The target is an actinomycete protein of peptidase inhibitor family I36, possibly a single domain of it. Its binding site combines helical turns, a strand and loops, one of them acidic.

Target sequence: MRVSTALAGFTAAAGLIGLTAVPASAAPYDDCRGLQLVCVFEHPDHGGLAVWTGAEDGTYRINYRTRTTGSNVVNSSSSFAHIKAYSGGKSCYVYPGREANLPGGINDNIGQIVITNWNGGLPAC

The binder is a nanobody, starting from this sequence: QLQLVESGGGLVQAGGSMRLSCAASRNVINYLVGWHRQAPGKQRELVAKILRRRTYYADSVKGRFTISRDNTKNTVYLQMNSLKVEDTAVYYCAAVEIGMAQFYWGQGTQVTVSS

Modelled complex:
Amino acid sequence: MRVSTALAGFTAAAGLIGLTAVPASAAPYDDCRGLQLVCVFEHPDHGGLAVWTGAEDGTYRINYRTRTTGSNVVNSSSSFAHIKAYSGGKSCYVYPGREANLPGGINDNIGQIVITNWNGGLPAC
Amino acid sequence: QLQLVESGGGLVQAGGSMRLSCAASRNVINYLVGWHRQAPGKQRELVAKILRRRTYYADSVKGRFTISRDNTKNTVYLQMNSLKVEDTAVYYCAAVEIGMAQFYWGQGTQVTVSS
């Protein structure tokens, strides 16, 4: 009768069931948090698909798809994530454990993400 | 289309040891691979993760559990020592390729620690 969820790439449950057999209504937001990653989502409020993930401190150049579709950052890591615009020079940070919708000038315009142990002197996203 | 298969679970007495294996269908050198567990009635929690040579452990398992990988066998291990009844859970392996966003999960293996 019920749908058991333990983990699956299953975005909608039929709304029924006993939970131990099937992993998985692991929505992309839950997967991001479960692995304690920095993740970029295509829509505000962790909507749609995750389009990029990062795990280690470092500086990451962002590919065209993530650059032009990225609208939200979930920072499930213990580090700061600096989100730097591809053009226009704007940057902001997302605090460890926090989520932010990207402001104008960075939304759909991500050029670089830096994962590091401080806020970089940037404004908060 | 990465496939992950966990093995090595079973019944063990408290204070004992057990090693779990997460066999990947291909090379995972550029993947973050994590072990999670879900105890009855609890939310799933991250236990350990590995990316290249960097590892992370939950506080509840530090000093008792060790994650490692053997790239020649495409396998990530979780060595669990000094097991406690509260370590009883289904253990899941998960992976994501860094810079990408496709997540992969195994089916899980049961670990039961009896007192």
């Amino acid at each position: 009768m019920r749908v058991s969820t333990a983990l699956a790439g299953f975005t909608a449950a039929a709304g029924l069931i006993g939970l131990t057999a099937v992993p998985a209504s692991a929505a992309p937001y839950d997967d991001c948090r479960g692995l304690q990653l920095v993740c970029v989502f295509e829509h505000p409020d962790h909507g749609g698909l995750a389009v990029w993930t990062g795990a280690e401190d470092g500086t990451y150049r962002i590919n065209y798809r993530t650059r032009t579709t990225g609208s939200n950052v979930v920072n499930s890591s213990s580090s700061f994530a600096h989100i730097k615009a591809y053009s226009g020079g704007k940057s902001c940070y997302v605090y460890p454990g926090r989520e932010a919708n990207l402001p104008g000038g960075i939304n759909d315009n991500i050029g670089q993400i830096v994962i590091t142990n401080w806020n970089g002197g940037l404004p908060a996203c | 289309q990465l496939q992950l298969v966990e093995s090595g679970g079973g019944l063990v007495q408290a204070g004992g040891s057990m090693r779990l294996s997460c066999a990947a269908s291909r090379n995972v050198i550029n993947y973050l691979v994590g072990w999670h567990r879900q105890a009855p009635g609890k939310q799933r929690e991250l236990v350990a993760k590995i990316l290249r040579r960097r590892t992370y452990y939950a506080d509840s398992v530090k000093g008792r559990f060790t994650i490692s990988r053997d790239n020649t066998k495409n396998t990530v291990y979780l060595q669990m020592n000094s097991l406690k009844v509260e370590d009883t859970a289904v253990y899941y392996c998960a992976a994501v390729e860094i810079g990408m966003a496709q997540f992969y999960w195994g089916q899980g293996t049961q670990v039961t620690v009896s007192s």

Residues are numbered sequentially along each chain, not by an antibody scheme. Useful landmarks on the target are helical L35 and neighbouring Q36, the strand from V51 to T53, and the loop holding A55, E56 and D57. Every structure and binding effect here comes from computation, not measurement.

Binder V96, in CDR3, rests against target T53. What happens to binding in the V96Y design?

Prediction: It likely falls far below that of the starting design. No reliable binding pose emerges, which suggests that a tyrosine ring cannot fit where valine sits.

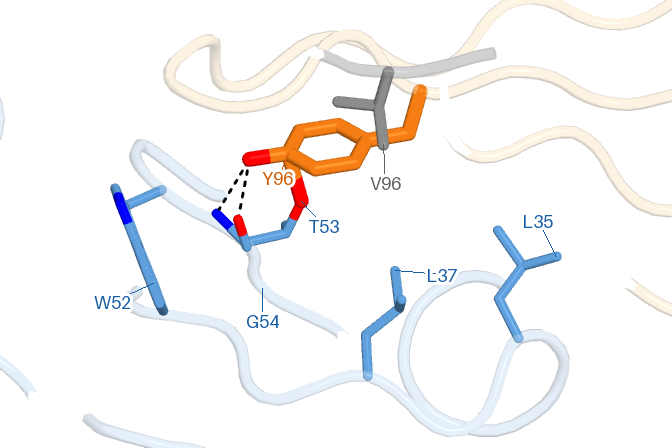
V96Y near target L35, L37 and T53, with the old side chain gray, the new one orange and target residues blue. Dashes in these pictures mark polar contacts in a single prediction; the description keeps to bonds found in a majority of the models.

Binder K49, in CDR2, hydrogen-bonds to the backbone of target L35 and Q36. Can you explain what K49N does to binding?

Prediction: It impairs binding. Asparagine only grazes target L35, the pose shifts, and binder R54 loses its salt bridge to target E56. The shorter side chain probably cannot reach the backbone oxygens.

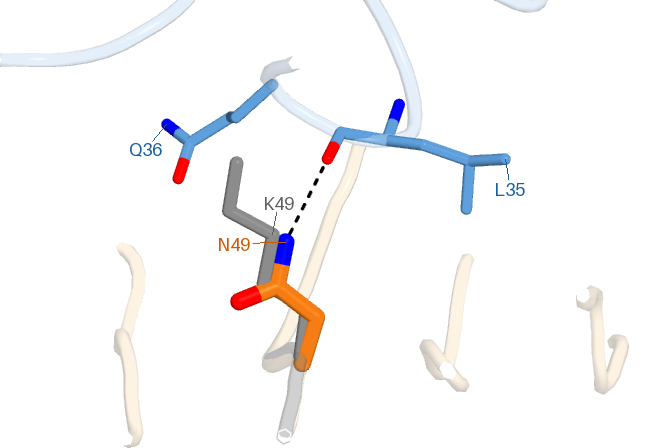
K49N beside target L35 and Q36, with the old binder laid onto the new pose.

Binder L51, also in CDR2, lies against target E56. How does L51K alter the way the binder recognises the target?

Prediction: Recognition worsens sharply. A positive charge beside glutamate sounds attractive, but the model finds no convincing complex, leaving no contacts to explain the loss.

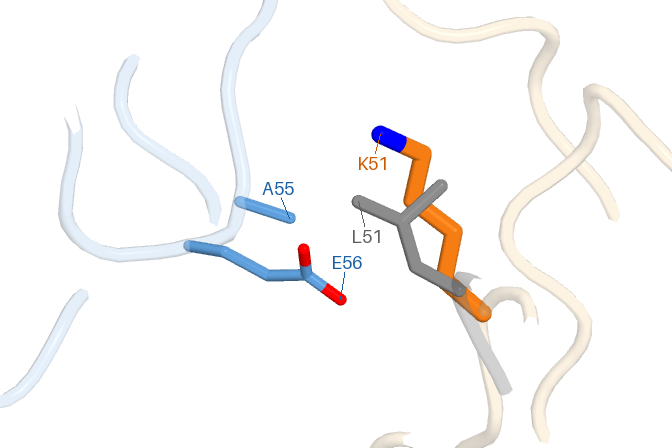
L51K beside target A55 and E56.

What happens to binding when that same leucine beside target E56 becomes isoleucine, in L51I?

Prediction: It likely stays put. Isoleucine keeps the contact with E56, although binder R54 stops packing there. The two similarly sized hydrophobic residues seem interchangeable, and the starting design remains the current lead.

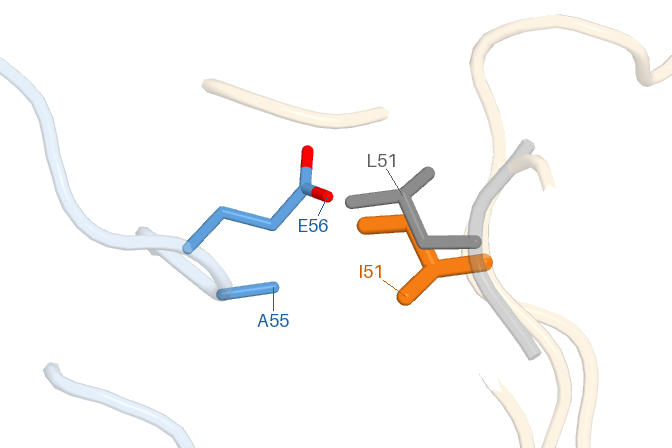
L51I beside target A55 and E56.

Binder A101, in CDR3, nestles against target A50 and V51. What does A101M do to binding?

Prediction: It severely impairs binding, and the binder can no longer be placed with confidence. The space beside the target strand probably admits a methyl group but not a long side chain.

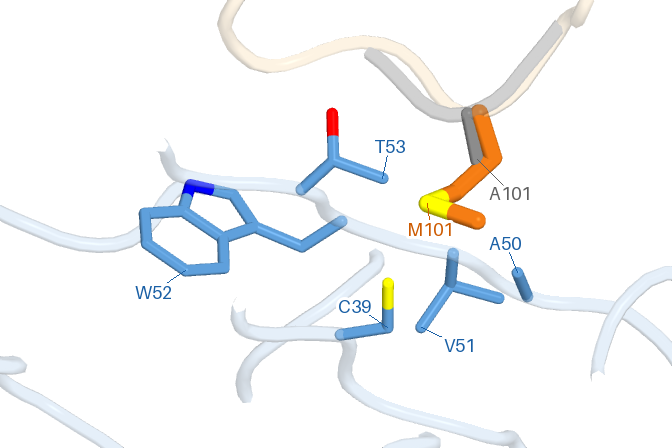
A101M laid onto the earlier pose, near target C39 and A50 to T53.

Binder M100, in CDR3, hydrogen-bonds through its backbone to target T53. How does M100Q alter recognition?

Prediction: Recognition is about the same, and the mutation is not kept. Binder R54 loses its packing against target E56, but glutamine makes the same bonds to T53, presumably because they need no particular side chain.

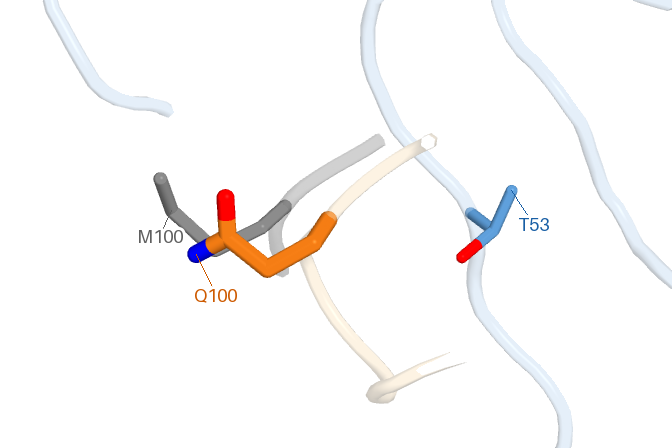
M100Q beside target T53.

Binder R52, in CDR2, only brushes target E56. What happens to binding in the R52P design?

Prediction: It likely goes up, and this design becomes the current lead. Proline packs against E56, binder L51 reaches target A55, and binder R53 and R54 gain backbone hydrogen bonds to E56, though R54 gives up its salt bridge. Proline may hold the loop in a shape that suits the glutamate.

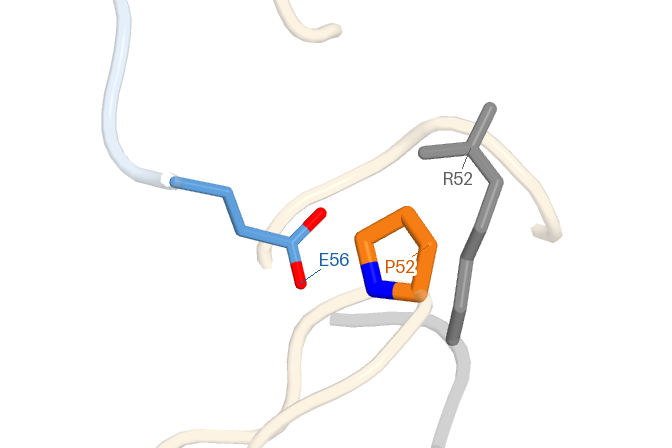
R52P beside target E56.

Binder Y56, in CDR2, leans on target Q36. Can you say what Y56W does to binding?

Prediction: It enhances binding, so the current lead is now R52P+Y56W. Tryptophan still covers Q36, while binder K49 gains a hydrogen bond to that glutamine, binder L46 meets target L35, and binder R53 forms a salt bridge with target E56. The broader ring may seat its neighbours more snugly.

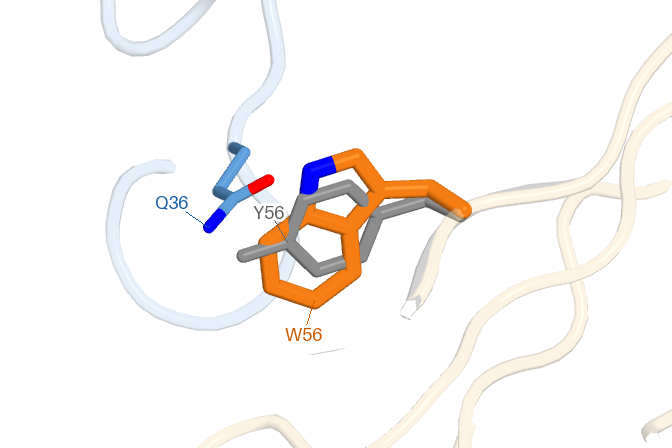
Y56W beside target Q36, with the old binder laid onto the new pose.

Binder L51 now touches both A55 and E56 of the target. How does L51G alter recognition?

Prediction: Recognition improves, making R52P+Y56W+L51G the current lead. Glycine itself hardly meets the target, and binder V96 loses contact with target L37. However, binder L32 gains target L37 and A55, and binder R54 forms a salt bridge with target D57. Removing the side chain probably lets the surrounding residues settle closer.

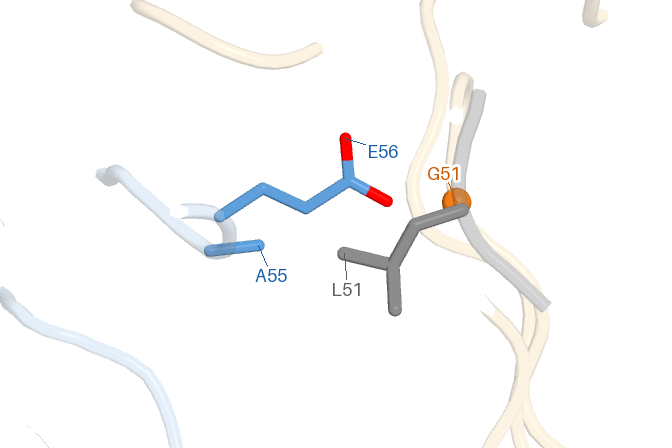
L51G beside target A55 and E56.

Binder F103, in CDR3, sits among target D31, C32, L35, L37 and T53. What happens to binding with F103L?

Prediction: It likely drops steeply. Leucine keeps D31 and L35 but loses the other three, and new CDR3 contacts with target A24, S25 and A27 do not compensate. The aromatic ring seems necessary to span the gap between helix and strand.

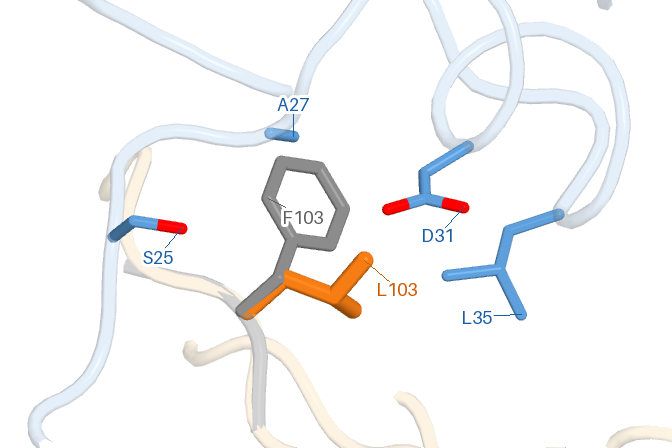
F103L near target S25, A27, D31 and L35, with the old binder laid onto the new pose.

Binder K49 still bonds to the backbone of target L35 and Q36. What does K49A do to binding?

Prediction: It greatly impairs binding. Alanine makes no lasting contact with the target and the pose moves, probably because the lysine's hydrogen bonds help fix the binder's orientation.

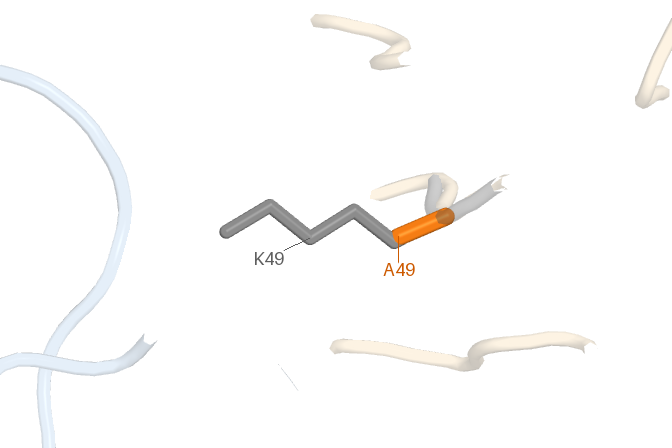
K49A, with the old binder laid onto the new pose and no target residue near enough to draw.

Binder R54, in CDR2, packs against target E56, bonds to it through the backbone and pairs with target D57. How does R54P alter recognition?

Prediction: Recognition becomes far worse, and all three interactions vanish. Proline has neither a positive charge nor a backbone NH, which may explain why a residue that helps at binder position 52 hurts here.

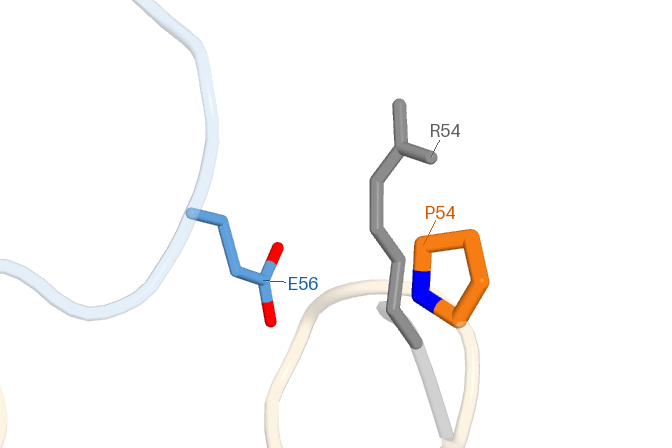
R54P near target E56, with the old binder laid onto the new pose.

Binder M100 retains its backbone bonds to target T53. What happens to binding when M100Q is made in the current lead?

Prediction: It likely stays put, and methionine remains. The bonds to T53 persist, so tolerance here appears independent of the changes in CDR2.

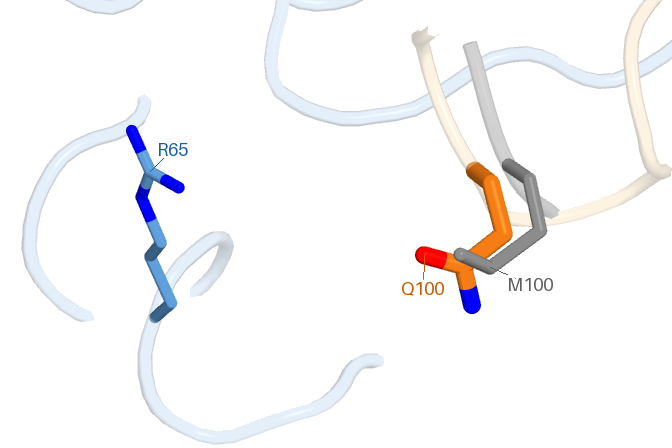
M100Q near target R65.

The binder's own G34, in CDR1, makes only glancing contact with target L35. Can you explain what G34N does to binding?

Prediction: It badly impairs binding. Asparagine presses on L35, but the pose shifts: binder L32 loses target L35 and L37, and binder H36 loses its hydrogen bond to the backbone of target G34. The binder's glycine probably leaves room that L35 needs.

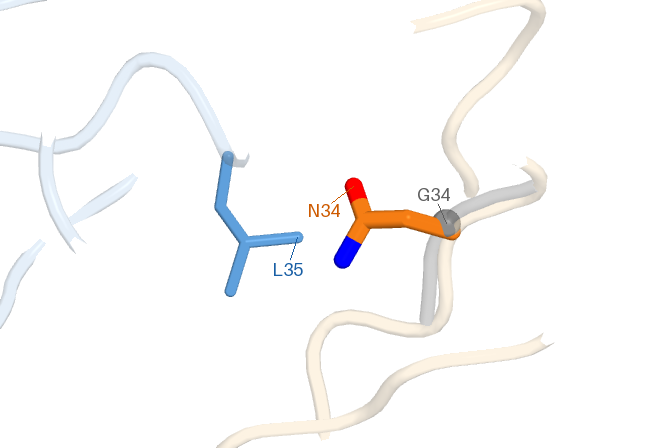
G34N beside target L35, with the old binder laid onto the new pose.

Binder I98, in CDR3, now only skims target T53, A55 and Y60. How does I98Y alter recognition?

Prediction: Recognition worsens. Tyrosine lies against target G54, A55 and E56, but the binder moves and its L32 loses target A55. The larger ring seems to gain its contacts at the expense of the overall fit.

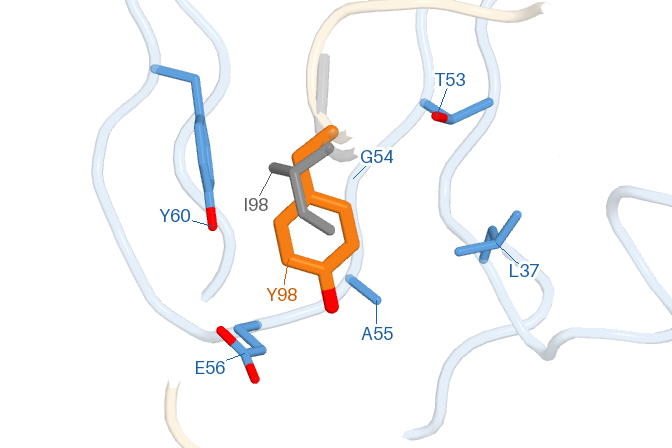
I98Y near target L37, T53 to E56, and Y60.

What happens to binding when binder M100, with its backbone bonds to target T53, takes on an aromatic ring in M100Y?

Prediction: It likely holds steady, and the current lead stands. The bonds remain, and binder I98 gains contact with target A55. Again, the backbone appears to do the work.

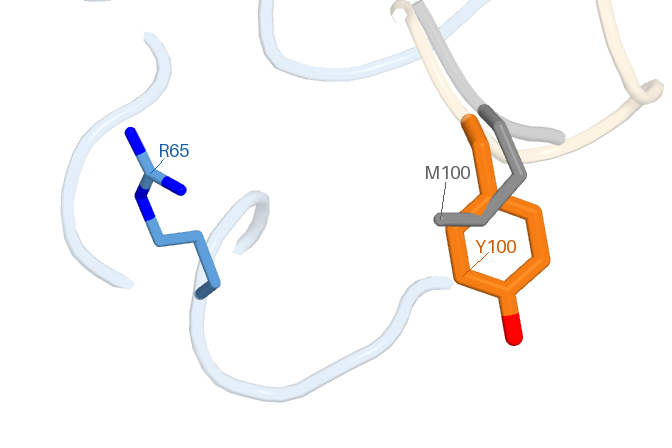
M100Y near target R65.

K49F puts a ring in place of the binder lysine that bonds to target L35 and Q36. What does it do to binding?

Prediction: It strongly impairs binding. Phenylalanine scarcely reaches Q36, the pose shifts, and the losses include the salt bridge from binder R54 to target D57. Bulk apparently cannot replace a long hydrogen-bond donor.

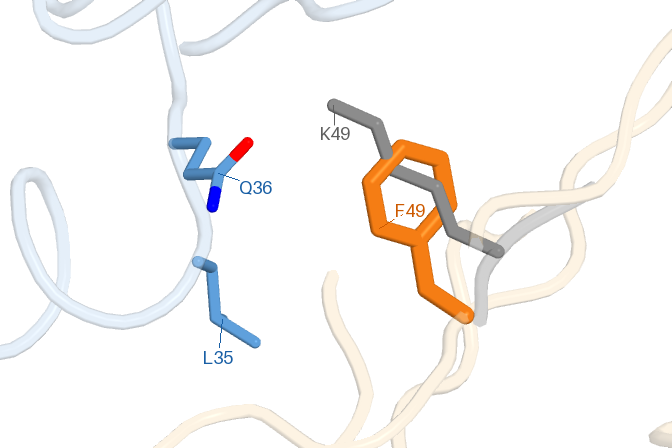
K49F beside target L35 and Q36.

Binder G51 makes only faint contact with target E56. How does G51K alter recognition?

Prediction: Recognition worsens greatly. Lysine touches target A55 and E56 and bonds to the A55 backbone, but the pose changes. Binder K49 loses its bond to the backbone of target Q36, and binder R53 its backbone bond to E56. Lysine probably crowds this spot and, since leucine and isoleucine fare better, its charge or reach may add to the cost.

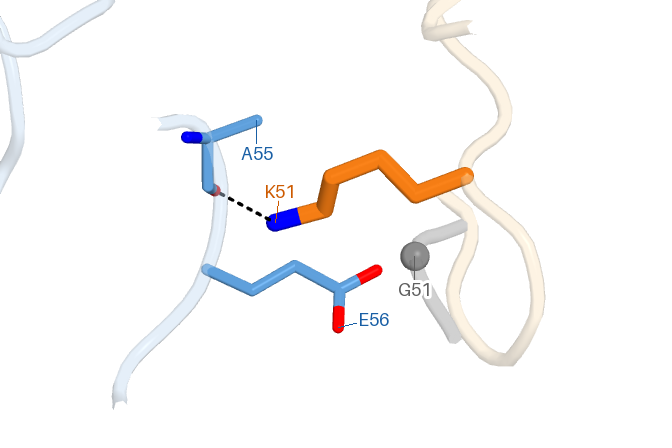
G51K beside target A55 and E56.

The best design overall is L51G+R52P+Y56W, which has a confidently modelled interface and is predicted to bind far better than the start.

Its sequence is: QLQLVESGGGLVQAGGSMRLSCAASRNVINYLVGWHRQAPGKQRELVAKIGPRRTWYADSVKGRFTISRDNTKNTVYLQMNSLKVEDTAVYYCAAVEIGMAQFYWGQGTQVTVSS

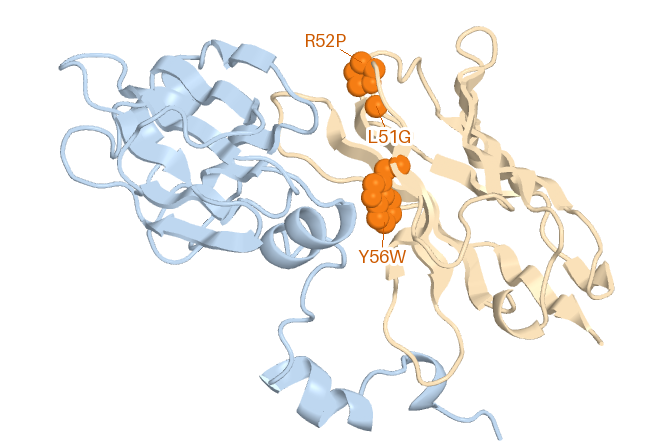
The whole final complex, with the target pale blue, the binder pale orange and side chains that differ from the start as orange spheres.

The predictions favor a binder that holds three parts of this target together. Around target L35 and Q36, they favor the binder's long donor K49, aromatic F103, a broad ring at 56 and glycine at 34, supported by L32, H36 and L46, with W105 bonding to target D31. Along the strand bearing target T53, the backbone of binder residues 99 and 100 supplies hydrogen bonds, flanked by compact V96 and A101, while position 100 accepts methionine, glutamine or tyrosine. At target E56 and D57, they favor binder G51 and P52 followed by positively charged R53 and R54.

They argue against extra bulk at binder positions 34, 96, 98 and 101, lysine at 51, proline at 54, leucine at 103 and replacing K49. A new contact appears to be worth little if it displaces the interactions around it.